The target is a glyoxalase/bleomycin resistance protein/dioxygenase from Alphaproteobacteria, with this sequence: MRGVRLDHATINTNTLEDTIAFYSHFLNLTPGWRPDFGFPGAWLYPADGDYAIVHLIQTAPADQGGMFDHVAFRGENLPAYLAKLDARGGWFQAQAVPGTPFTQVHHYDPNGVKIEVAFEEPLDQSSPTWGE

The starting design is a helical minibinder of 94 residues: GIRELLKLKDPNAREAARKLLELEKAINKAIEEAKRVETKKELKRVYRRPYKLFEETDKYIDRNGVSEINVIRAYKRLRRKIFRHLFRASRRLQ

Here is the predicted structure of the unmutated complex.
């Protein structure tokens, strides 16, 4: 029996424009077609994809005391991603995952959602770090 | 507000609340100072202290298993505030 696949993440935001700009800049996810639900939002698509993997719903700020911790994406070109984070001046953390070929990068979107991007690339000692 | 959380009985929750109060002050100061910065280098400098306090607070909550709901709500509210305002300020300077 086949299991399931992750279909999409839905993020609530009261700052839709900033959130679209964030996902476009860092993850190359841009708005496209969205059904008319009768309330503001966006569906965000990968550059060459025809399936929205992030859905935004514009709503009043919600209490986020739940158990869900973060969303994770797979990225390519770790040096370019870190350069974008460094240029924006925000907090981030990059760490090689011991015993694997992966590096994980963590930061937060404008709604306080913890974002992880996993790269199958080594973390070079010359890479930018937060706070330098 | 966060000052009311200083009355919690759990000492780890109280210490997390104290860190959140300091973090809130640093965030508000950085937001105000950021209005006058003209470069991304200056913006990084203005946000250095609130990001350091954020990291310390995040680690404290995690390492000590702080689960008091109102502390976690305040933490997530401040987390949203700091990352939103930095993102906006950074876009303004492009």

The site on the target runs from an aromatic patch of Trp91, Tyr108 and Trp130, past Pro110, to a helix bearing Asp18, Ala21 and Phe22. Around these lie Asp86, Arg88 and several loops rich in glycine and polar residues. The binder faces this surface with its third and fourth helices.

All structures and effects here come from computer predictions, with nothing measured in the lab. Each variant is built on the incumbent, the best design so far, and compared with it.

## Variant 1: F83Y/F87E

Two phenylalanines on the binder's fourth helix are replaced. Phe83 rests against the target's Trp91 and Tyr108, and Phe87 against its Asp18, Ala21, Phe22 and Pro110.

The pair is predicted to diminish binding sharply, and the model cannot place the variant reliably. Burying a glutamate on a mostly nonpolar surface beside an aspartate is a plausible cost, though the tyrosine may contribute too.

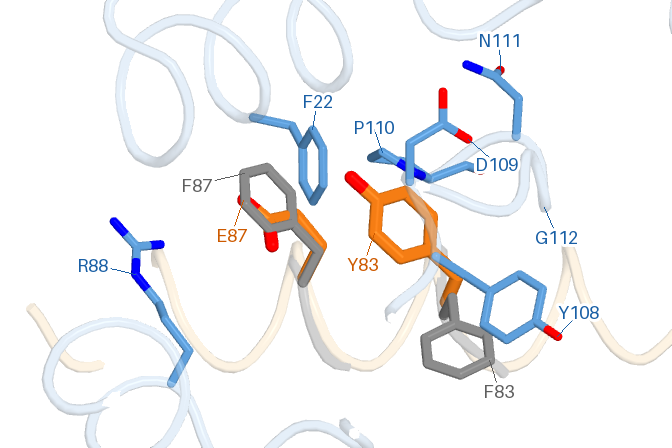
F83Y/F87E overlaid on the incumbent's pose, with old side chains in gray, new ones in orange, and target residues including Phe22, Tyr108 and Pro110 in blue. Dashes in these pictures mark polar contacts in a single prediction; the text counts only contacts that most of the models share.

## Variant 2: F83L/L86H/F87H

The same phenylalanines become leucine and histidine, while binder Leu86, which lies against the target's Gly90, also becomes histidine.

Predicted binding is about the same, so the incumbent stays. Leu83 meets the target's Tyr108 and Pro110, His87 touches its Phe22 and Pro110, and both histidines hydrogen-bond to its Arg88. Gains and losses may be cancelling.

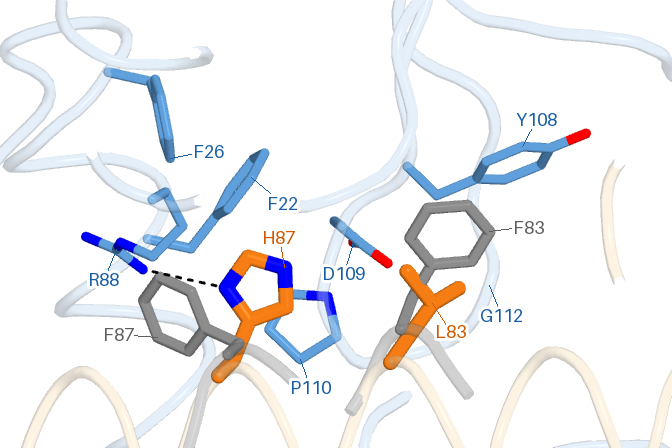
F87H and F83L beside the target's Phe22, Arg88, Tyr108 and Pro110.

## Variant 3: F54Y/D58L

On the binder's third helix, Phe54 sits against the target's Trp91 and Tyr108, while Asp58 only grazes that tyrosine.

These replacements are expected to hurt badly, leaving no trustworthy bound structure. The added hydroxyl may fit poorly between the aromatic rings, but its effect cannot be separated from the leucine's.

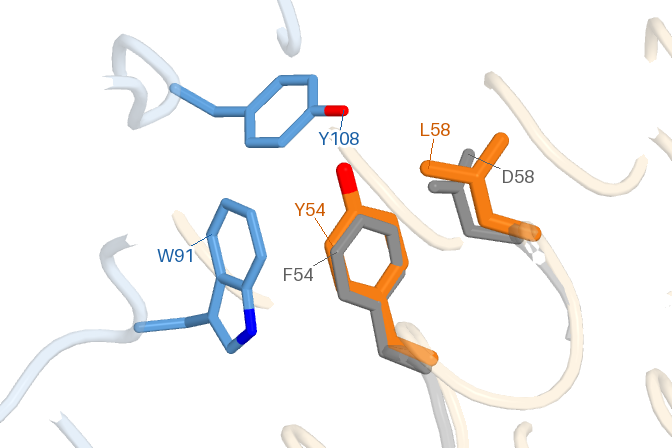
F54Y/D58L overlaid on the incumbent's pose, with the target's Trp91 and Tyr108.

## Variant 4: K40Y/R88K

Binder Lys40 just reaches the target's Ala87. The binder's own Arg88 hydrogen-bonds to target Thr15 and forms a salt bridge with target Asp18.

The prediction hardly moves, and neither replacement is kept. Tyr40 leans on the target's Arg88, while binder Lys88 retains only a faint contact with target Asp18. Either the changes offset each other or neither matters much.

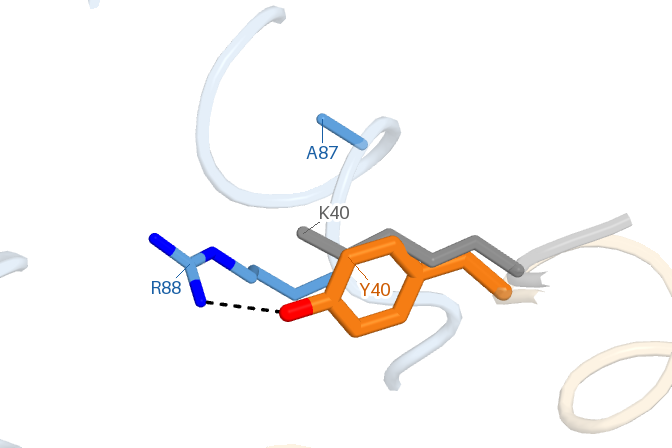
K40Y next to the target's Ala87 and Arg88.

## Variant 5: L86H

This time binder Leu86, beside the target's Gly90, is replaced alone.

The histidine is predicted to boost binding, and this variant becomes the incumbent. His86 lies against target Gly89 and hydrogen-bonds to the backbone of target Arg88. Glycine-rich loops leave their backbone accessible, which probably rewards a side chain able to both cover it and bond to it. Elsewhere, binder Glu55 and Arg79 gain hydrogen bonds to the target's Trp91 and Tyr108, respectively.

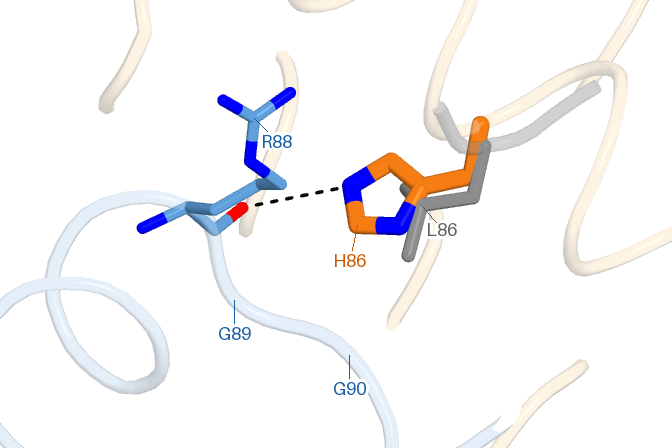
L86H alongside the target's Arg88, Gly89 and Gly90.

## Variant 6: F83V

Valine takes the place of binder Phe83, whose ring contacts the target's Trp91 and Tyr108.

A large loss of binding is predicted. Val83 touches the target's Tyr108, Asp109 and Pro110 but misses Trp91. Leucine also missed Trp91 and was tolerated alongside other replacements in variant 2, so valine may simply fill too little space. Its branching near the backbone also suits helices poorly.

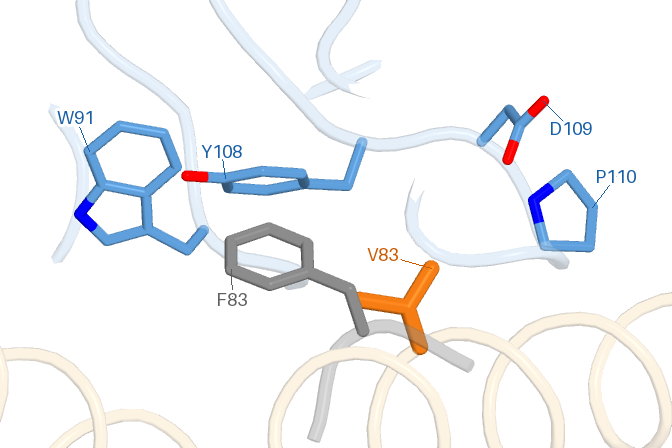
F83V among the target's Trp91, Tyr108, Asp109 and Pro110.

## Variant 7: R88K

Binder Arg88, partner to the target's Thr15 and Asp18, now becomes lysine on its own.

The expected effect is neutral, and the arginine stays. Lys88 loses both the hydrogen bond and the salt bridge, merely brushing target Asp18. These polar links apparently add little, perhaps because water competes for them.

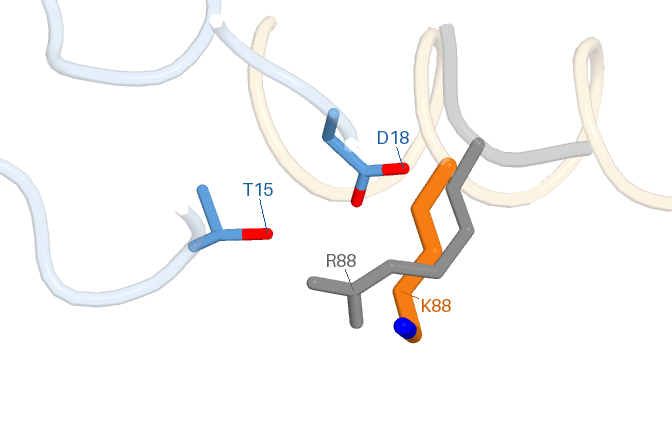
R88K near the target's Thr15 and Asp18.

## Variant 8: R48Y/A74Y/K76T

Binder Arg48 skims the target's Trp130 and Glu132, and binder Lys76 skims its loop from Gln64 to Gly66. The binder's Ala74 makes no consistent contact.

Together the replacements are expected to hurt. Tyr48 settles against target Trp130 and Thr76 against target Gln64 and Gly65, while Tyr74 finds no steady partner. Binder Lys44 loses its salt bridge to target Asp86, which may contribute, but no single replacement can be blamed.

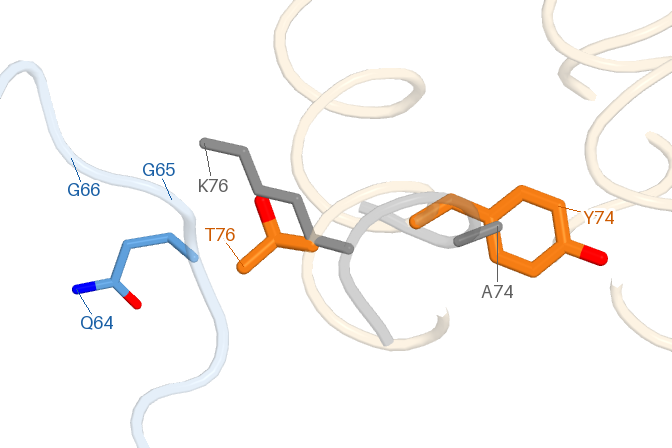
K76T and A74Y with the target's Gln64, Gly65 and Gly66.

## Variant 9: E55V/F87Y

Binder Glu55 hydrogen-bonds to the target's Trp91 and Trp130. Binder Phe87 nestles among target residues including Phe22, Phe26 and Pro110.

Predicted binding falls steeply, and no dependable arrangement of the complex emerges. Valine cannot make glutamate's hydrogen bonds, and tyrosine brings a hydroxyl into a largely nonpolar pocket. Either could be responsible.

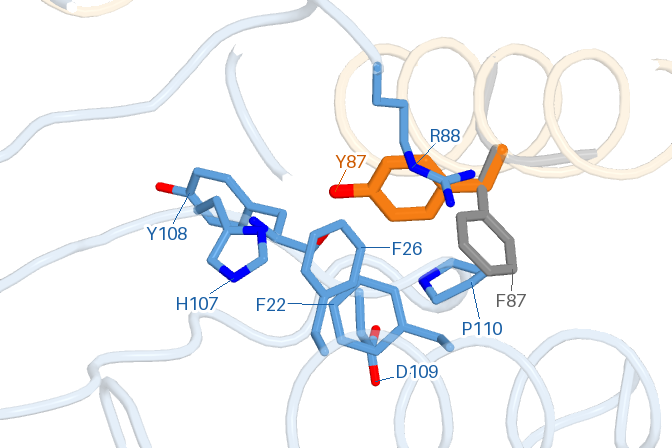
F87Y overlaid on the incumbent's pose, near the target's Phe22, Phe26 and Pro110.

## Variant 10: Y51F/R84L

Binder Tyr51 lies against the target's Gly90, Trp91 and Trp130. Binder Arg84 hydrogen-bonds to the target's Asn14, Asn111 and Pro110 backbone.

This pair is expected to help, and both replacements join His86 in the incumbent. Phe51 keeps the tyrosine's neighbours, while Leu84 trades the hydrogen bonds for close contact with the target's Thr15, Asp18 and Pro110. Both remove polar groups that may be costly to pull out of water, though this variant cannot divide the credit.

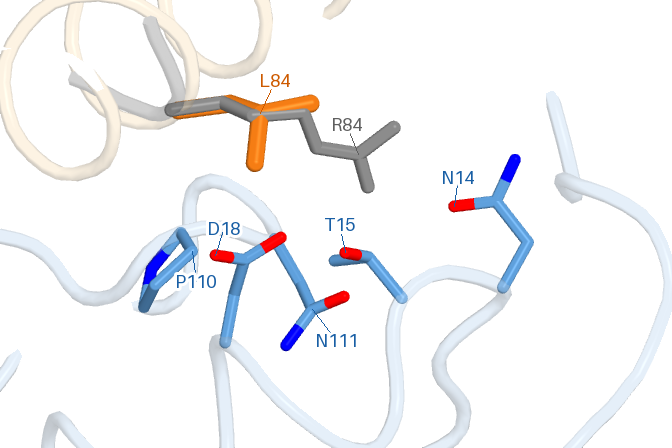
R84L among the target's Asn14, Thr15, Asp18, Pro110 and Asn111.

## Variant 11: E55K

This replacement reverses the charge of binder Glu55, the hydrogen-bond partner of the target's Trp91 and Trp130.

It is predicted to diminish binding greatly. Lys55 still touches target Trp130 but bonds to neither tryptophan. A tryptophan's ring NH donates a hydrogen bond, which glutamate can accept and charged lysine cannot, so the lost acceptor is the likely cause.

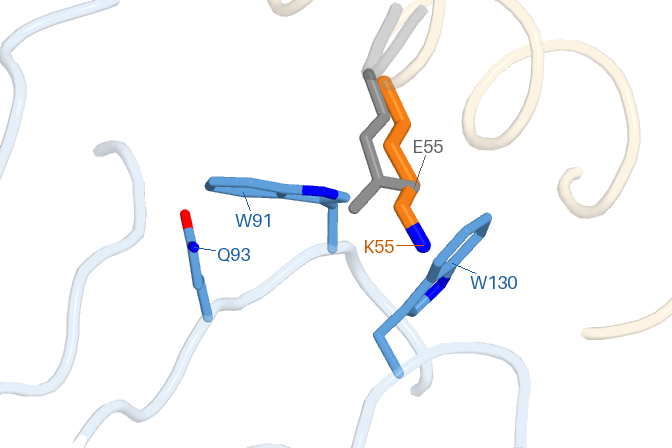
E55K with the target's Trp91, Gln93 and Trp130.

## Variant 12: R91D

Binder Arg91, here changed to aspartate, forms a salt bridge with the target's Asp18 and rests on its Ala21.

Modelled binding is essentially unchanged, and the incumbent stands. Asp91 pairs with the target's Arg88 instead. With both charges within reach, this position seems able to exchange one salt bridge for another.

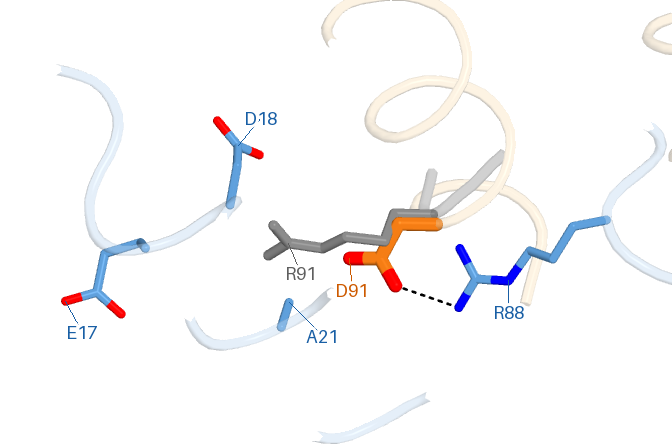
R91D with the target's Glu17, Asp18, Ala21 and Arg88.

## Variant 13: K44Y/F87H/S90Q

Binder Lys44 forms a salt bridge with target Asp86, binder Phe87 fills the pocket by target Phe22, and binder Ser90 hydrogen-bonds to target Arg88.

The combination is expected to hurt severely. Tyr44 gives up the salt bridge and bonds to the target backbone at Gly131 and Glu132, while Gln90 bonds to it at Arg88. His87 hydrogen-bonds to the target's Asp18 but leaves its Ala21 and Phe22. Since His87 was tolerated in variant 2, the damage may depend on its new placement or on the accompanying replacements.

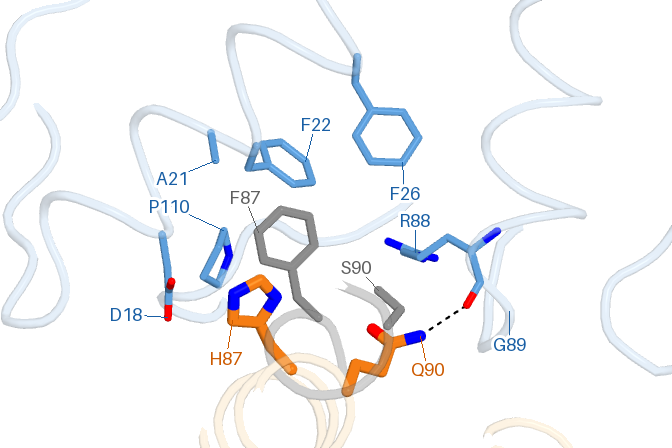
F87H and S90Q near the target's Asp18, Ala21, Phe22 and Arg88.

## Variant 14: F51Y

Binder Phe51, against the target's Gly90, Trp91 and Trp130, returns to tyrosine while Leu84 remains in the binder.

Restoring the hydroxyl is predicted to diminish binding, so phenylalanine has a benefit of its own. Tyr51 touches the same residues, leaving no obvious explanation in its contacts. The cost of partly burying a hydroxyl is one possibility.

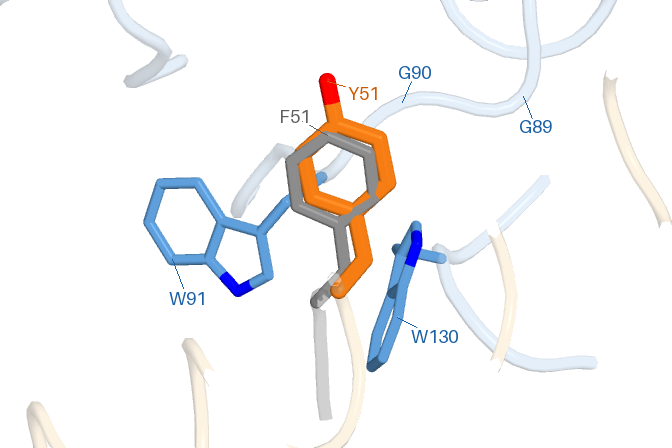
F51Y beside the target's Gly90, Trp91 and Trp130.

## Variant 15: K40I/R73Q/R80T

Binder Lys40 and Arg73 make only glancing contacts, with the target's Ala87 and its loop around Gln64, respectively. Binder Arg80 hydrogen-bonds to the target's Asn14 and lies against its Asn111.

The trio is predicted to boost binding and is carried forward. Ile40 and Gln73 remain peripheral, but Thr80 hydrogen-bonds to the target's Gln64 and Asn111 backbone. A short side chain bridging two loops is a plausible explanation, although all three replacements, each removing a positive charge, could contribute.

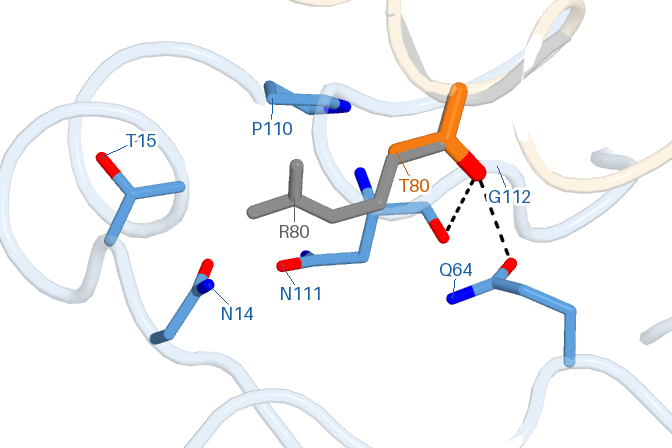
R80T among the target's Asn14, Gln64 and Asn111.

## Variant 16: K52L/T80H/L84W

Binder Lys52 grazes target Trp130, binder Thr80 links target Gln64 and Asn111, and binder Leu84 sits against target Asp18 and Pro110.

These replacements are expected to hurt. Leu52 contacts target Trp130, His80 bonds to the backbone of target Pro110, and Trp84 bonds to target Thr15 and Asp18. However, the threonine's bridge is gone, as are hydrogen bonds from binder Arg88 and Ser90. The larger rings may disturb the fit of the fourth helix.

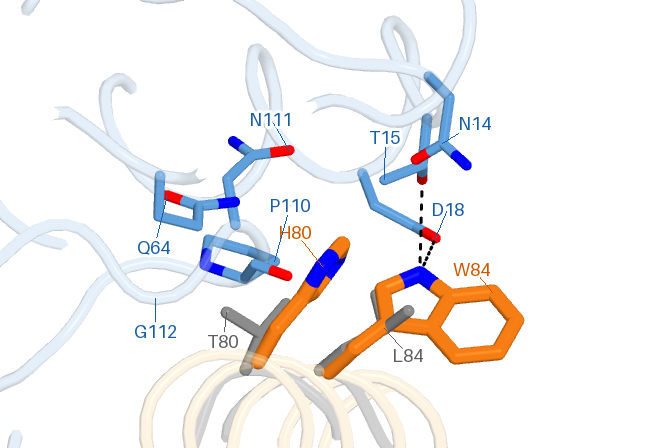
T80H and L84W with the target's Thr15, Asp18, Gln64, Pro110 and Asn111.

## Variant 17: T80R/I82L/F87Y

The binder's loop-bridging Thr80 returns to arginine, and its Ile82, which has no regular target partner, becomes leucine. Its Phe87, beside the target's Phe22 and Phe26, gains a hydroxyl.

Predicted binding diminishes, and the incumbent holds. Arg80 forms a salt bridge with target Asp63 in place of the threonine's hydrogen bonds, and Leu82 stays off the interface. Tyr87 bonds to the backbone of target Phe22 but loses target Phe26. The changes at binder positions 80 and 87 are the likelier causes.

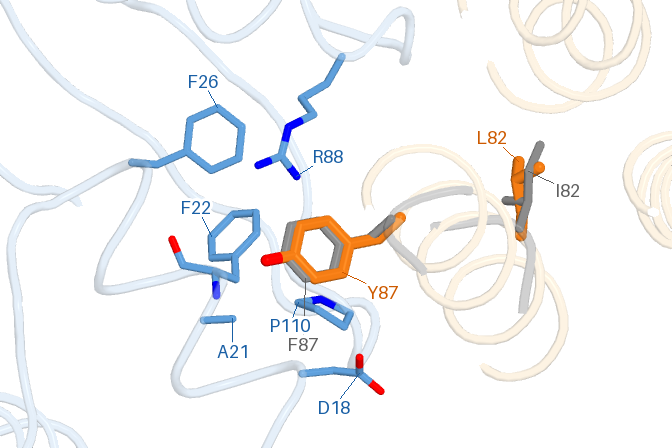
F87Y and I82L with the target's Asp18, Phe22, Phe26 and Pro110.

## What this target wants

The best design is variant 15, which carries K40I/Y51F/R73Q/R80T/R84L/L86H and is predicted to bind far better than the start. Its sequence is: GIRELLKLKDPNAREAARKLLELEKAINKAIEEAKRVETIKELKRVYRRPFKLFEETDKYIDRNGVSEINVIQAYKRLRTKIFLHHFRASRRLQ

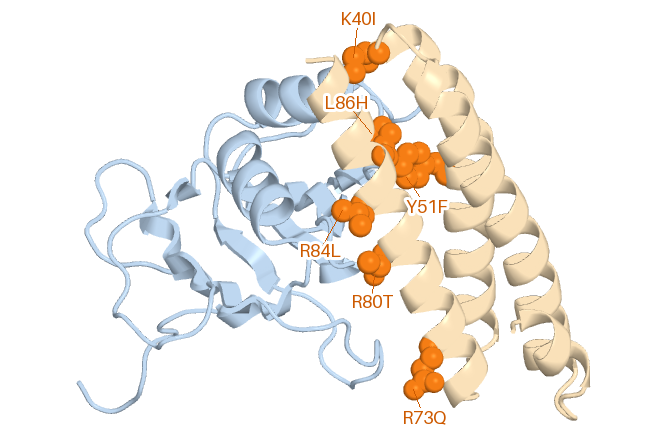
The whole final complex, with the target in pale blue, the binder in pale orange, and side chains that differ from the start as orange spheres.

The predictions favor a core of phenylalanines, with binder positions 51, 54 and 83 on the target's aromatic patch and position 87 in the pocket by its Phe22 and Pro110. Single replacements support this at 51 and 83, while the evidence at 54 and 87 comes only from combinations.

Around that core, they favor well-placed hydrogen bonds: an acceptor such as glutamate at binder position 55 for the two tryptophans, and histidine at 86 for the backbone of target Arg88. Threonine at binder position 80 and leucine at 84 belong to favorable combinations. Binder Lys44 is probably worth keeping opposite target Asp86, whereas binder positions 88 and 91 tolerate losing or exchanging their salt bridges.

The predictions argue against valine at 83, lysine at 55 and tyrosine in the core, since every variant that introduces one there fares worse, alone or in company. Extra bulk at 80 and 84 together is also disfavored, even though it makes new hydrogen bonds.